Editing a Minibinder Against RecX

Our target is the regulatory protein RecX from Candidatus Gottesmanbacteria, or possibly one domain of it: MDDEGLIKAKNYALRLIAIRPRSEREIKDKLTIYLRKKGLPGKLIEVVVSHLKEFDFINDTDFAKWWIMQRGTSAIRGSKIITLELKSKGVSSDIITELLPNPDDNQELEKAKIVISKSLRRKYSSFSPQIVKMKLANLLFRRGFTSQVIKKAIDETIQKS

We start from an 80-residue minibinder: MSESQREPGEYRFKKAVQFIESGPSTLETKGLAYLAAIQRAGLTLEQFKEVMATAPEVPKETREQALKDFKEYLEKKANA

A model of the two together, with the target as the first chain:
């Protein structure tokens, strides 16, 4: 085993982790590119990642918790978009279902209603009711709510007299 | 009761110390590893000092540099 190559791979991974938490898949993907560029053996990936996991430098549950917090700091978001993001980072379904509610739960409906309430405080006096409903549906879709939650939230909020 | 159940962040950091100080590494690797371990463990400055005081395997110079780096990290975080 090339000790210099192992040190380089370990250093690179630790620099990534020092910036922010990373998923196991993200570290593997980054190492693949790095090692190819450096002409280093790909087998170093498994060695480095195994050590990082053993000593808790990589932990997908901790990464998922951090990701959920980061995504929620600027805006209320539905579980659908966060689930898709975590899956794309390689986080297992077991971890995701433990940390996030079902995207069609009443909790998601209540979140969507809060987003609508906050959005309706903005000026839109020149828009028709149909245009307002369309804008709200698009906003909720971008925030990661399901079609079922979007429809119900708009129906229950806009059609109340 | 095992030590692993009393202070999860401090326990996680102590495991990281074992890793950092027992394998082949450069001074640069040690610095990066300690910074990453501090961030992952979520330690306060006082918790970090306490853990490092009970880790004789960490050289004095390394402890002092890690403390300086951690203080700089906390200062940058507070100003961000």
């Amino acid at each position: 085993m090339d000790d210099e190559g192992l040190i380089k791979a370990k250093n690179y991974a630790l620099r990534l982790i020092a910036i922010r938490p990373r998923s196991e898949r993200e570290i593997k993907d980054k190492l693949t590119i790095y090692l190819r560029k450096k002409g280093l053996p790909g087998k170093l990936i498994e060695v480095v990642v195994s050590h990082l996991k053993e000593f808790d430098f990589i932990n997908d549950t901790d990464f998922a918790k951090w990701w959920i917090m980061q995504r929620g700091t600027s805006a209320i978001r539905g579980s659908k978009i966060i689930t898709l993001e975590l899956k794309s980072k390689g986080v297992s379904s077991d971890i995701i279902t433990e940390l996030l509610p079902n995207p069609d739960d009443n909790q998601e409906l209540e979140k969507a209603k809060i987003v609508i309430s906050k959005s309706l405080r903005r000026k839109y006096s020149s828009f028709s009711p149909q245009i307002v409903k369309m804008k709200l549906a698009n906003l909720l879709f971008r925030r990661g709510f399901t079609s079922q939650v979007i429809k119900k939230a708009i129906d229950e909020t806009i059609q109340k007299s | 009761m095992s030590e692993s159940q009393r202070e999860p962040g401090e326990y996680r950091f102590k495991k990281a110390v074992q890793f950092i100080e027992s394998g082949p590494s450069t001074l640069e690797t040690k610095g990066l590893a300690y910074l990453a371990a501090i961030q992952r463990a979520g330690l306060t400055l006082e918790q970090f000092k306490e853990v490092m005081a009970t880790a004789p395997e960490v050289p004095k110079e390394t402890r002092e540099q890690a403390l300086k780096d951690f203080k700089e990290y906390l200062e940058k975080k507070a100003n961000a």

The binder meets the target with two helices. On the first, F19 rests against the target's K10, H51, F55 and F57, while R12 forms salt bridges with D56 and D62. On the second, E28 pairs with the target's R15, and R40 with D62. The binder's A16, I20, A36, A37 and R40 gather around the target's F57.

Every structure and outcome here is computed, and no affinity is measured. Each step edits the parent sequence, meaning the best design so far.

We begin with L to M at position 32, in the second helix, where leucine lies against the target's R15. Is the variant predicted to be at least as good as the parent sequence? Yes, it matches it, and the parent stays. Methionine touches the target's A18 instead, so one flexible hydrophobic side chain apparently substitutes for another.

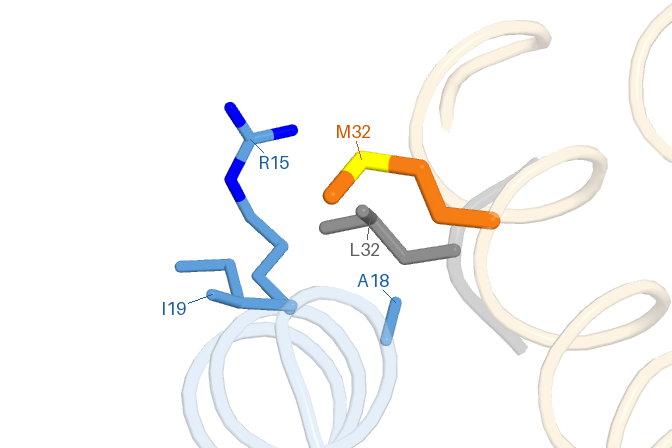
L to M at position 32 near the target's R15, A18 and I19, with the old binder overlaid on the new pose (old side chain gray, new orange, target blue). The close-ups each come from a single predicted structure, whose polar contacts are dashed; the text goes by what most predictions agree on, which may be fewer bonds.

Take F to Y at position 19, the first-helix ring among the target's K10, H51, F55 and F57. Would predicted binding suffer? No, it improves, and we carry Y19 forward. Tyrosine keeps those neighbors, adds the target's L52, and hydrogen bonds through its own backbone to K10. The slightly longer ring probably fills this largely aromatic patch better.

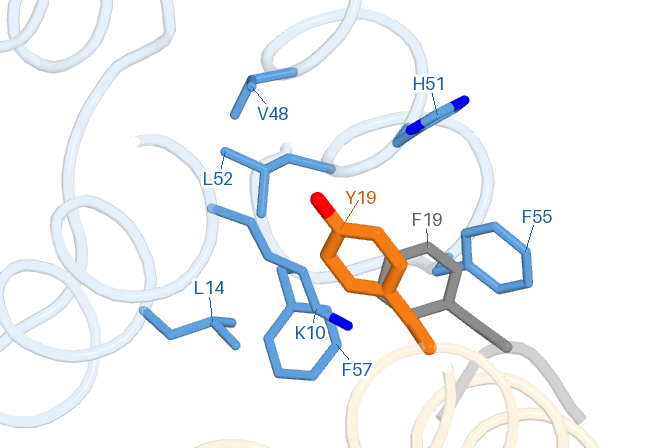
F to Y at position 19 among the target's K10, H51, L52, F55 and F57.

Consider R to K at position 40. This second-helix arginine touches the target's F57 and I58, hydrogen bonds to the D56 backbone and pairs with D62. Is the edit a predicted improvement or a regression? A regression. Lysine keeps the salt bridge and touches D56, but loses the hydrogen bond and the contacts with F57 and I58. Charge alone seems insufficient, since arginine's flat, branched tip can serve several partners at once.

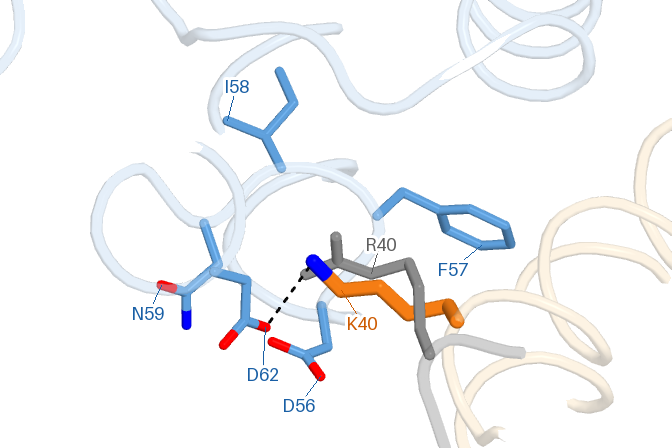
R to K at position 40 beside the target's D56, F57, I58 and D62.

Next comes Q to E at position 47, a third-helix residue with no lasting target contact. Does this reduce predicted affinity? Yes, it seems to. Glutamate makes no lasting contact either, and the binder's R40 loses touch with the target's I58. The contacts do not explain why.

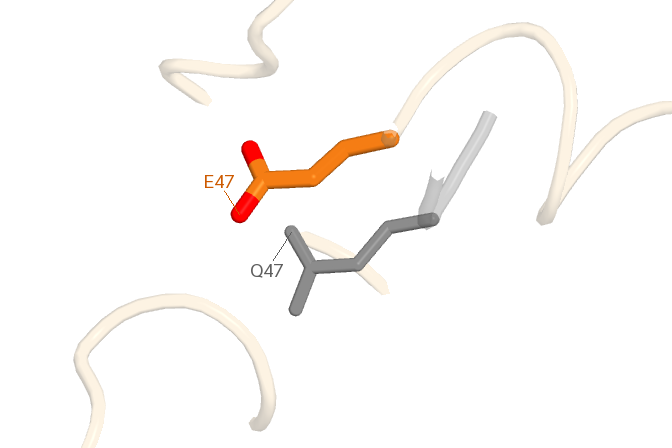
Q to E at position 47, with no target residue near enough to draw.

Now try A to M at position 36, where the second helix meets the target's I17 and A18. Does the model put this variant at least level with the parent sequence? No, it falls far short. Methionine adds a contact with the target's F57, but the binder's L32, A37 and R40 each lose one. The longer side chain probably props apart closely fitting surfaces.

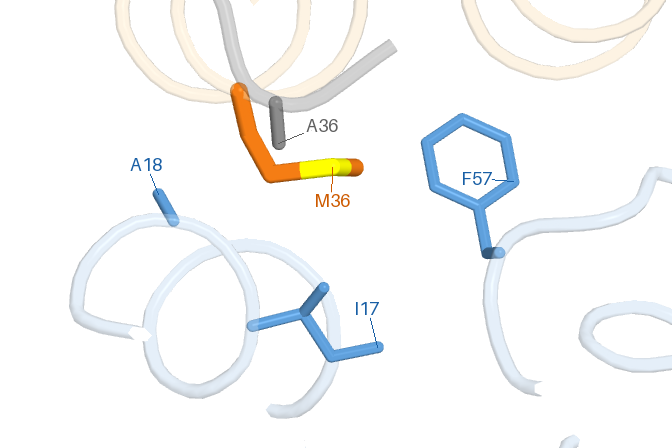
A to M at position 36 against the target's I17, A18 and F57.

In the loop between the first two helices, G23 only grazes the target's K10. With G to S at position 23, would modelled binding suffer? No, it improves, and S23 joins the parent sequence. Serine hydrogen bonds to the target's K10 and touches I7, while the binder's E3 gains a salt bridge to the target's K65. A small polar side chain plausibly supplies a partner for the lysine and steadies the loop.

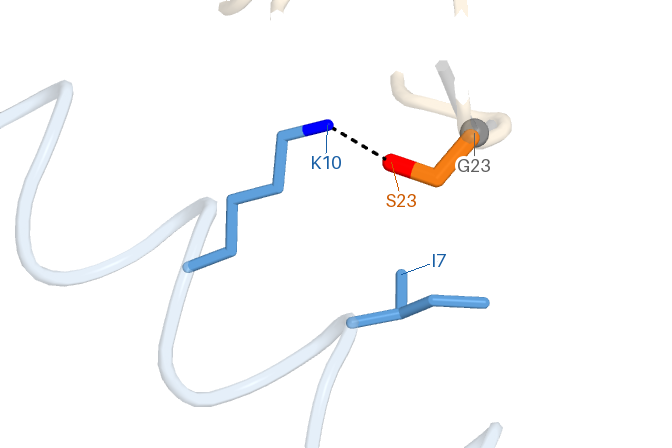
G to S at position 23 beside the target's I7 and K10.

On the first helix, K15 brushes the target's E54 and F55. Does the prediction call K to W at position 15 an improvement or a regression? A large regression. Tryptophan settles against F55, but the binder's E3 and R6 lose their salt bridges, and R40 loses a hydrogen bond to the target's backbone. Added bulk and the loss of a positive charge near acidic residues may both contribute.

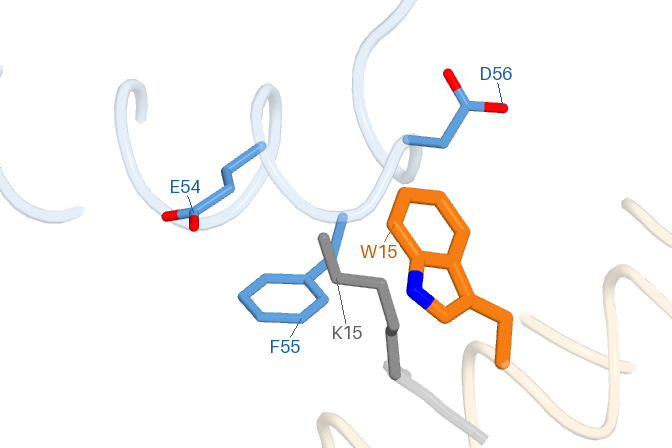
K to W at position 15 near the target's E54, F55 and D56.

Also on the first helix, R12 forms a salt bridge with the target's D56. Does R to L at position 12 reduce computed affinity? No, affinity seems to increase, and we keep L12. Leucine hardly reaches D56, but the binder repositions. Its Y11 now lies against D56 and hydrogen bonds to it, and its S22 meets the target's F55, although the E3 and R6 salt bridges go. The benefit likely comes from this new seating more than from leucine's own contacts.

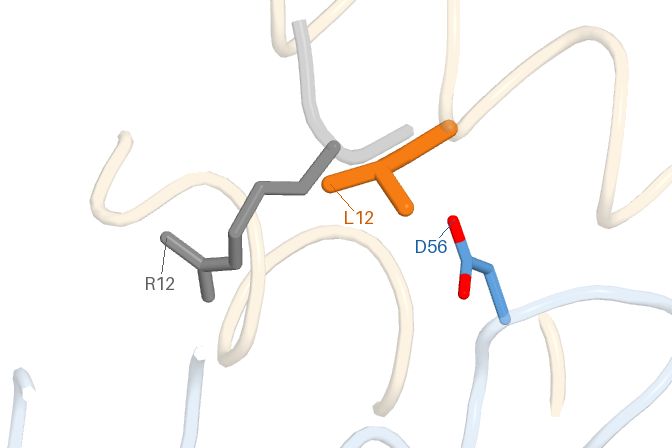
R to L at position 12 near the target's D56, with the old binder overlaid on the new pose.

Take Y to Q at position 11, the first-helix tyrosine that touches and hydrogen bonds to the target's D56. Is the variant expected to match or beat the parent sequence? No, it falls far short. Glutamine finds no stable partner, the binder moves, and its K15 and S22 leave the target's F55. Glutamine can donate hydrogen bonds too, so tyrosine's reach and rigid ring probably matter.

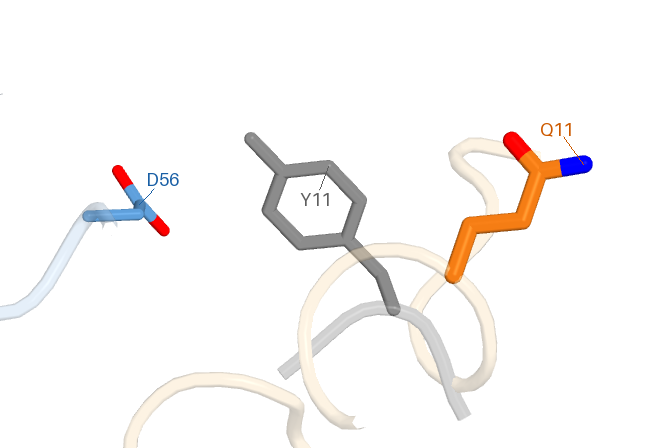
Y to Q at position 11 near the target's D56.

Back on the second helix, L32 now nestles among the target's N11, L14 and R15. With L to F at position 32, would predicted binding suffer? Yes, badly. Phenylalanine retains only R15, and the binder's Y11 parts from the target's D56. Methionine was tolerated in an earlier parent, which suggests that this spot accepts a pliable chain more readily than a broad, rigid ring.

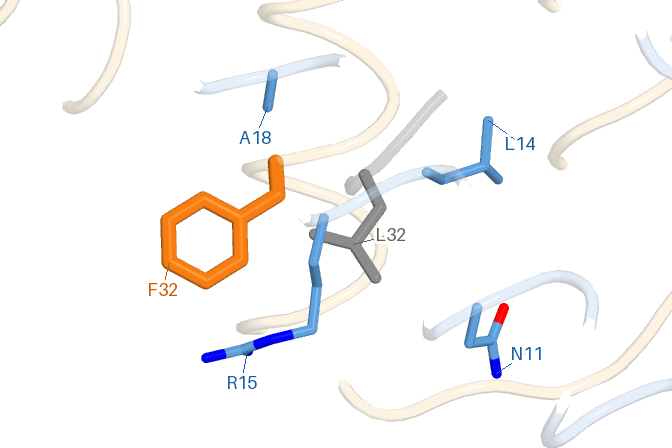
L to F at position 32 beside the target's N11, L14, R15 and A18.

Next door, A33 lightly touches the target's L14 and F57. Is A to G at position 33 a computed improvement or a regression? A large regression. Glycine has the same faint contacts, yet the binder's Y11 and S22 lose their hold on the target's D56 and F55. The local contacts explain little, though glycine may loosen the helix.

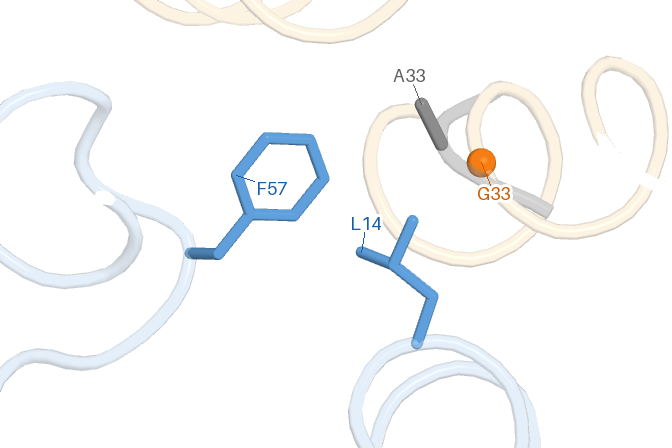
A to G at position 33 near the target's L14 and F57.

On the first helix, A16 just skims the target's F57. Does A to L at position 16 lower predicted affinity? Yes, it seems to drop sharply. Leucine and the binder's I20 both press against F57, but its Y11 loses the target's D56 and its K15 loses F55. The extra bulk probably wedges the helix away from more useful contacts.

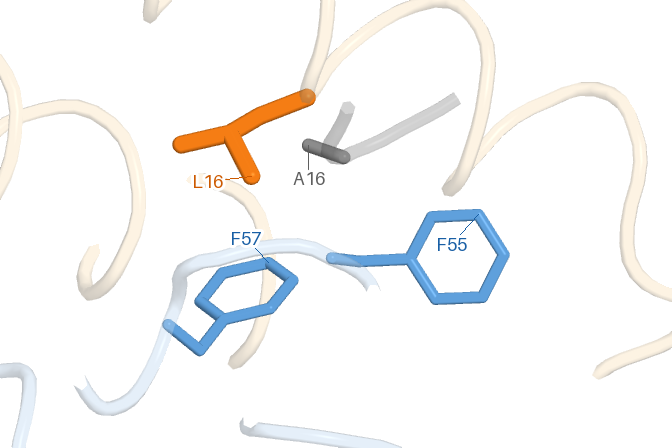
A to L at position 16 beside the target's F55 and F57.

In the loop, P24 lies against the target's D3, L6 and I7, and its backbone hydrogen bonds to K10. With P to E at position 24, is the variant predicted to equal the parent sequence or better? Yes, it matches it, and we retain proline. Glutamate loses L6 and brings a like charge near D3, but preserves the I7 contact and the backbone bond. Those may be what counts here.

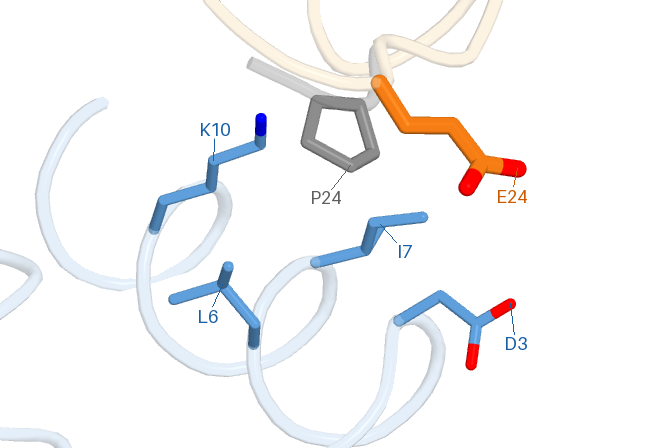
P to E at position 24 among the target's D3, L6, I7 and K10.

We return to A36, now touching the target's I17 and F57. Would A to G at position 36 hurt modelled binding? Yes, it would. Glycine holds no lasting contact, the binder slides, and its Y11 leaves the target's D56. Since methionine also fared worse, alanine's methyl group appears well sized for this space.

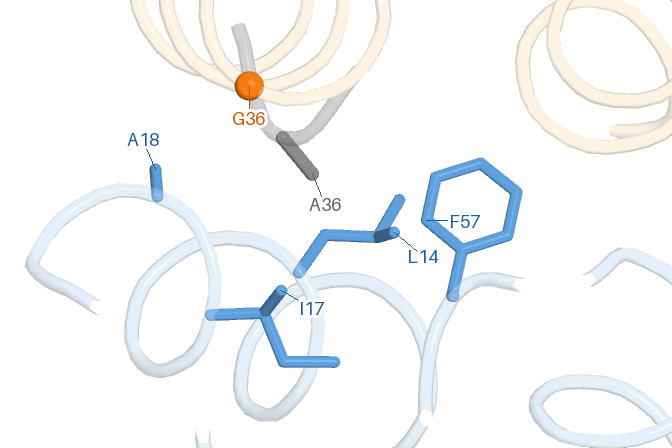
A to G at position 36 near the target's L14, I17, A18 and F57.

Consider L to K at position 32, again replacing the leucine among the target's N11, L14 and R15. Is this a predicted improvement or a regression? A large regression. Lysine merely grazes the target's A18, and the binder settles differently, without its Y11 bond to D56. Unlike leucine or methionine, lysine brings a positive charge, which likely sits poorly beside the target's R15 and hydrophobic L14.

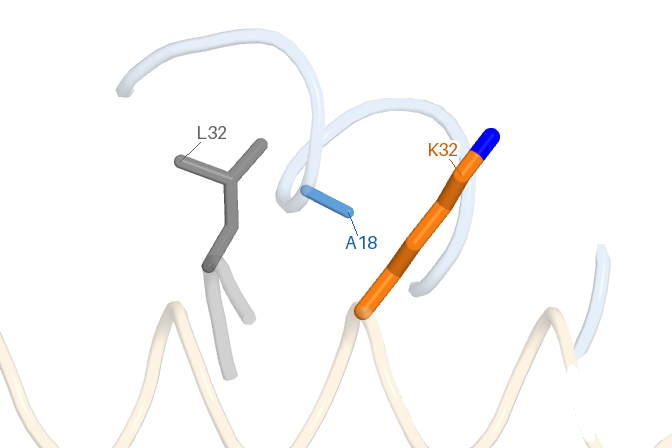
L to K at position 32 near the target's A18, with the old binder overlaid on the new pose.

On the first helix, L12 makes only glancing contact with the target's D56. Does L to K at position 12 reduce expected affinity? Yes, it seems to. Lysine forms a salt bridge with D56, but the binder shifts and its Y11 loses that same aspartate. Both arginine and lysine trail leucine here, suggesting that a positive side chain competes with Y11.

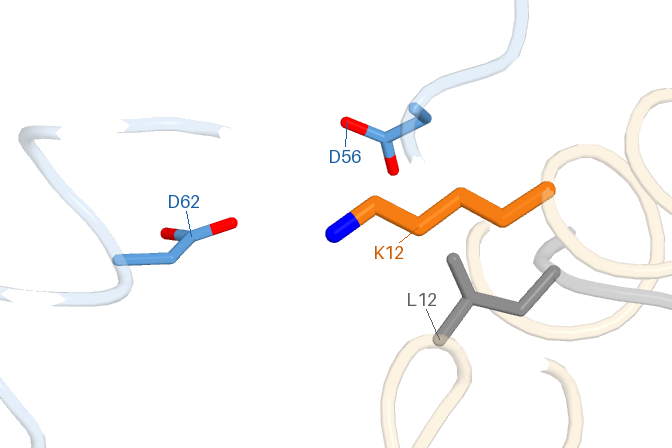
L to K at position 12 near the target's D56 and D62.

The best design overall carries F to Y at position 19, G to S at position 23 and R to L at position 12. It is predicted to bind far better than the start, with a confidently modelled interface: MSESQREPGEYLFKKAVQYIESSPSTLETKGLAYLAAIQRAGLTLEQFKEVMATAPEVPKETREQALKDFKEYLEKKANA

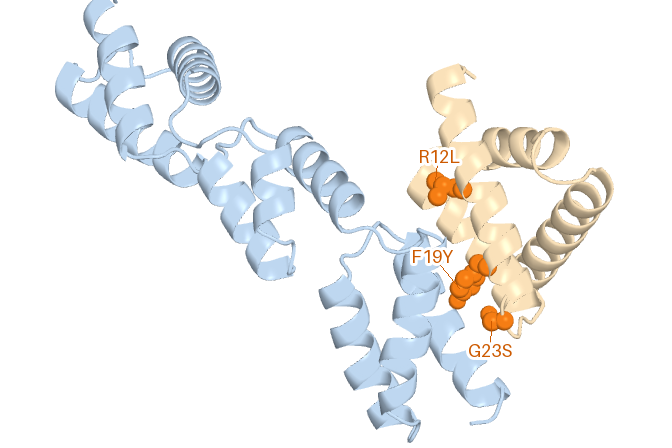
The final complex, with the target pale blue, the binder pale orange and the side chains that differ from the start as orange spheres.

So what does this target want from a binder? The predictions favor tyrosine at 19 for the target's H51, L52, F55 and F57, and tyrosine at 11 for its D56, with uncharged leucine alongside at 12. They favor serine at 23 for the target's K10, while position 24 is more forgiving. On the second helix, they favor a flexible hydrophobic residue at 32, and arginine at 40 to join the target's D56 backbone, F57 and D62. The binder's E28 also retains its salt bridge to R15, though no edit tests it.

The predictions also favor keeping alanine at 16, 33 and 36, lysine at 15 and, for unclear reasons, glutamine at 47. They argue against bulk at 15, 16 and 36, glycine at 33 and 36, a ring or positive charge at 32, and a positive charge at 12. Judge each new contact by what it costs elsewhere, especially if it separates the binder's Y11 from the target's D56.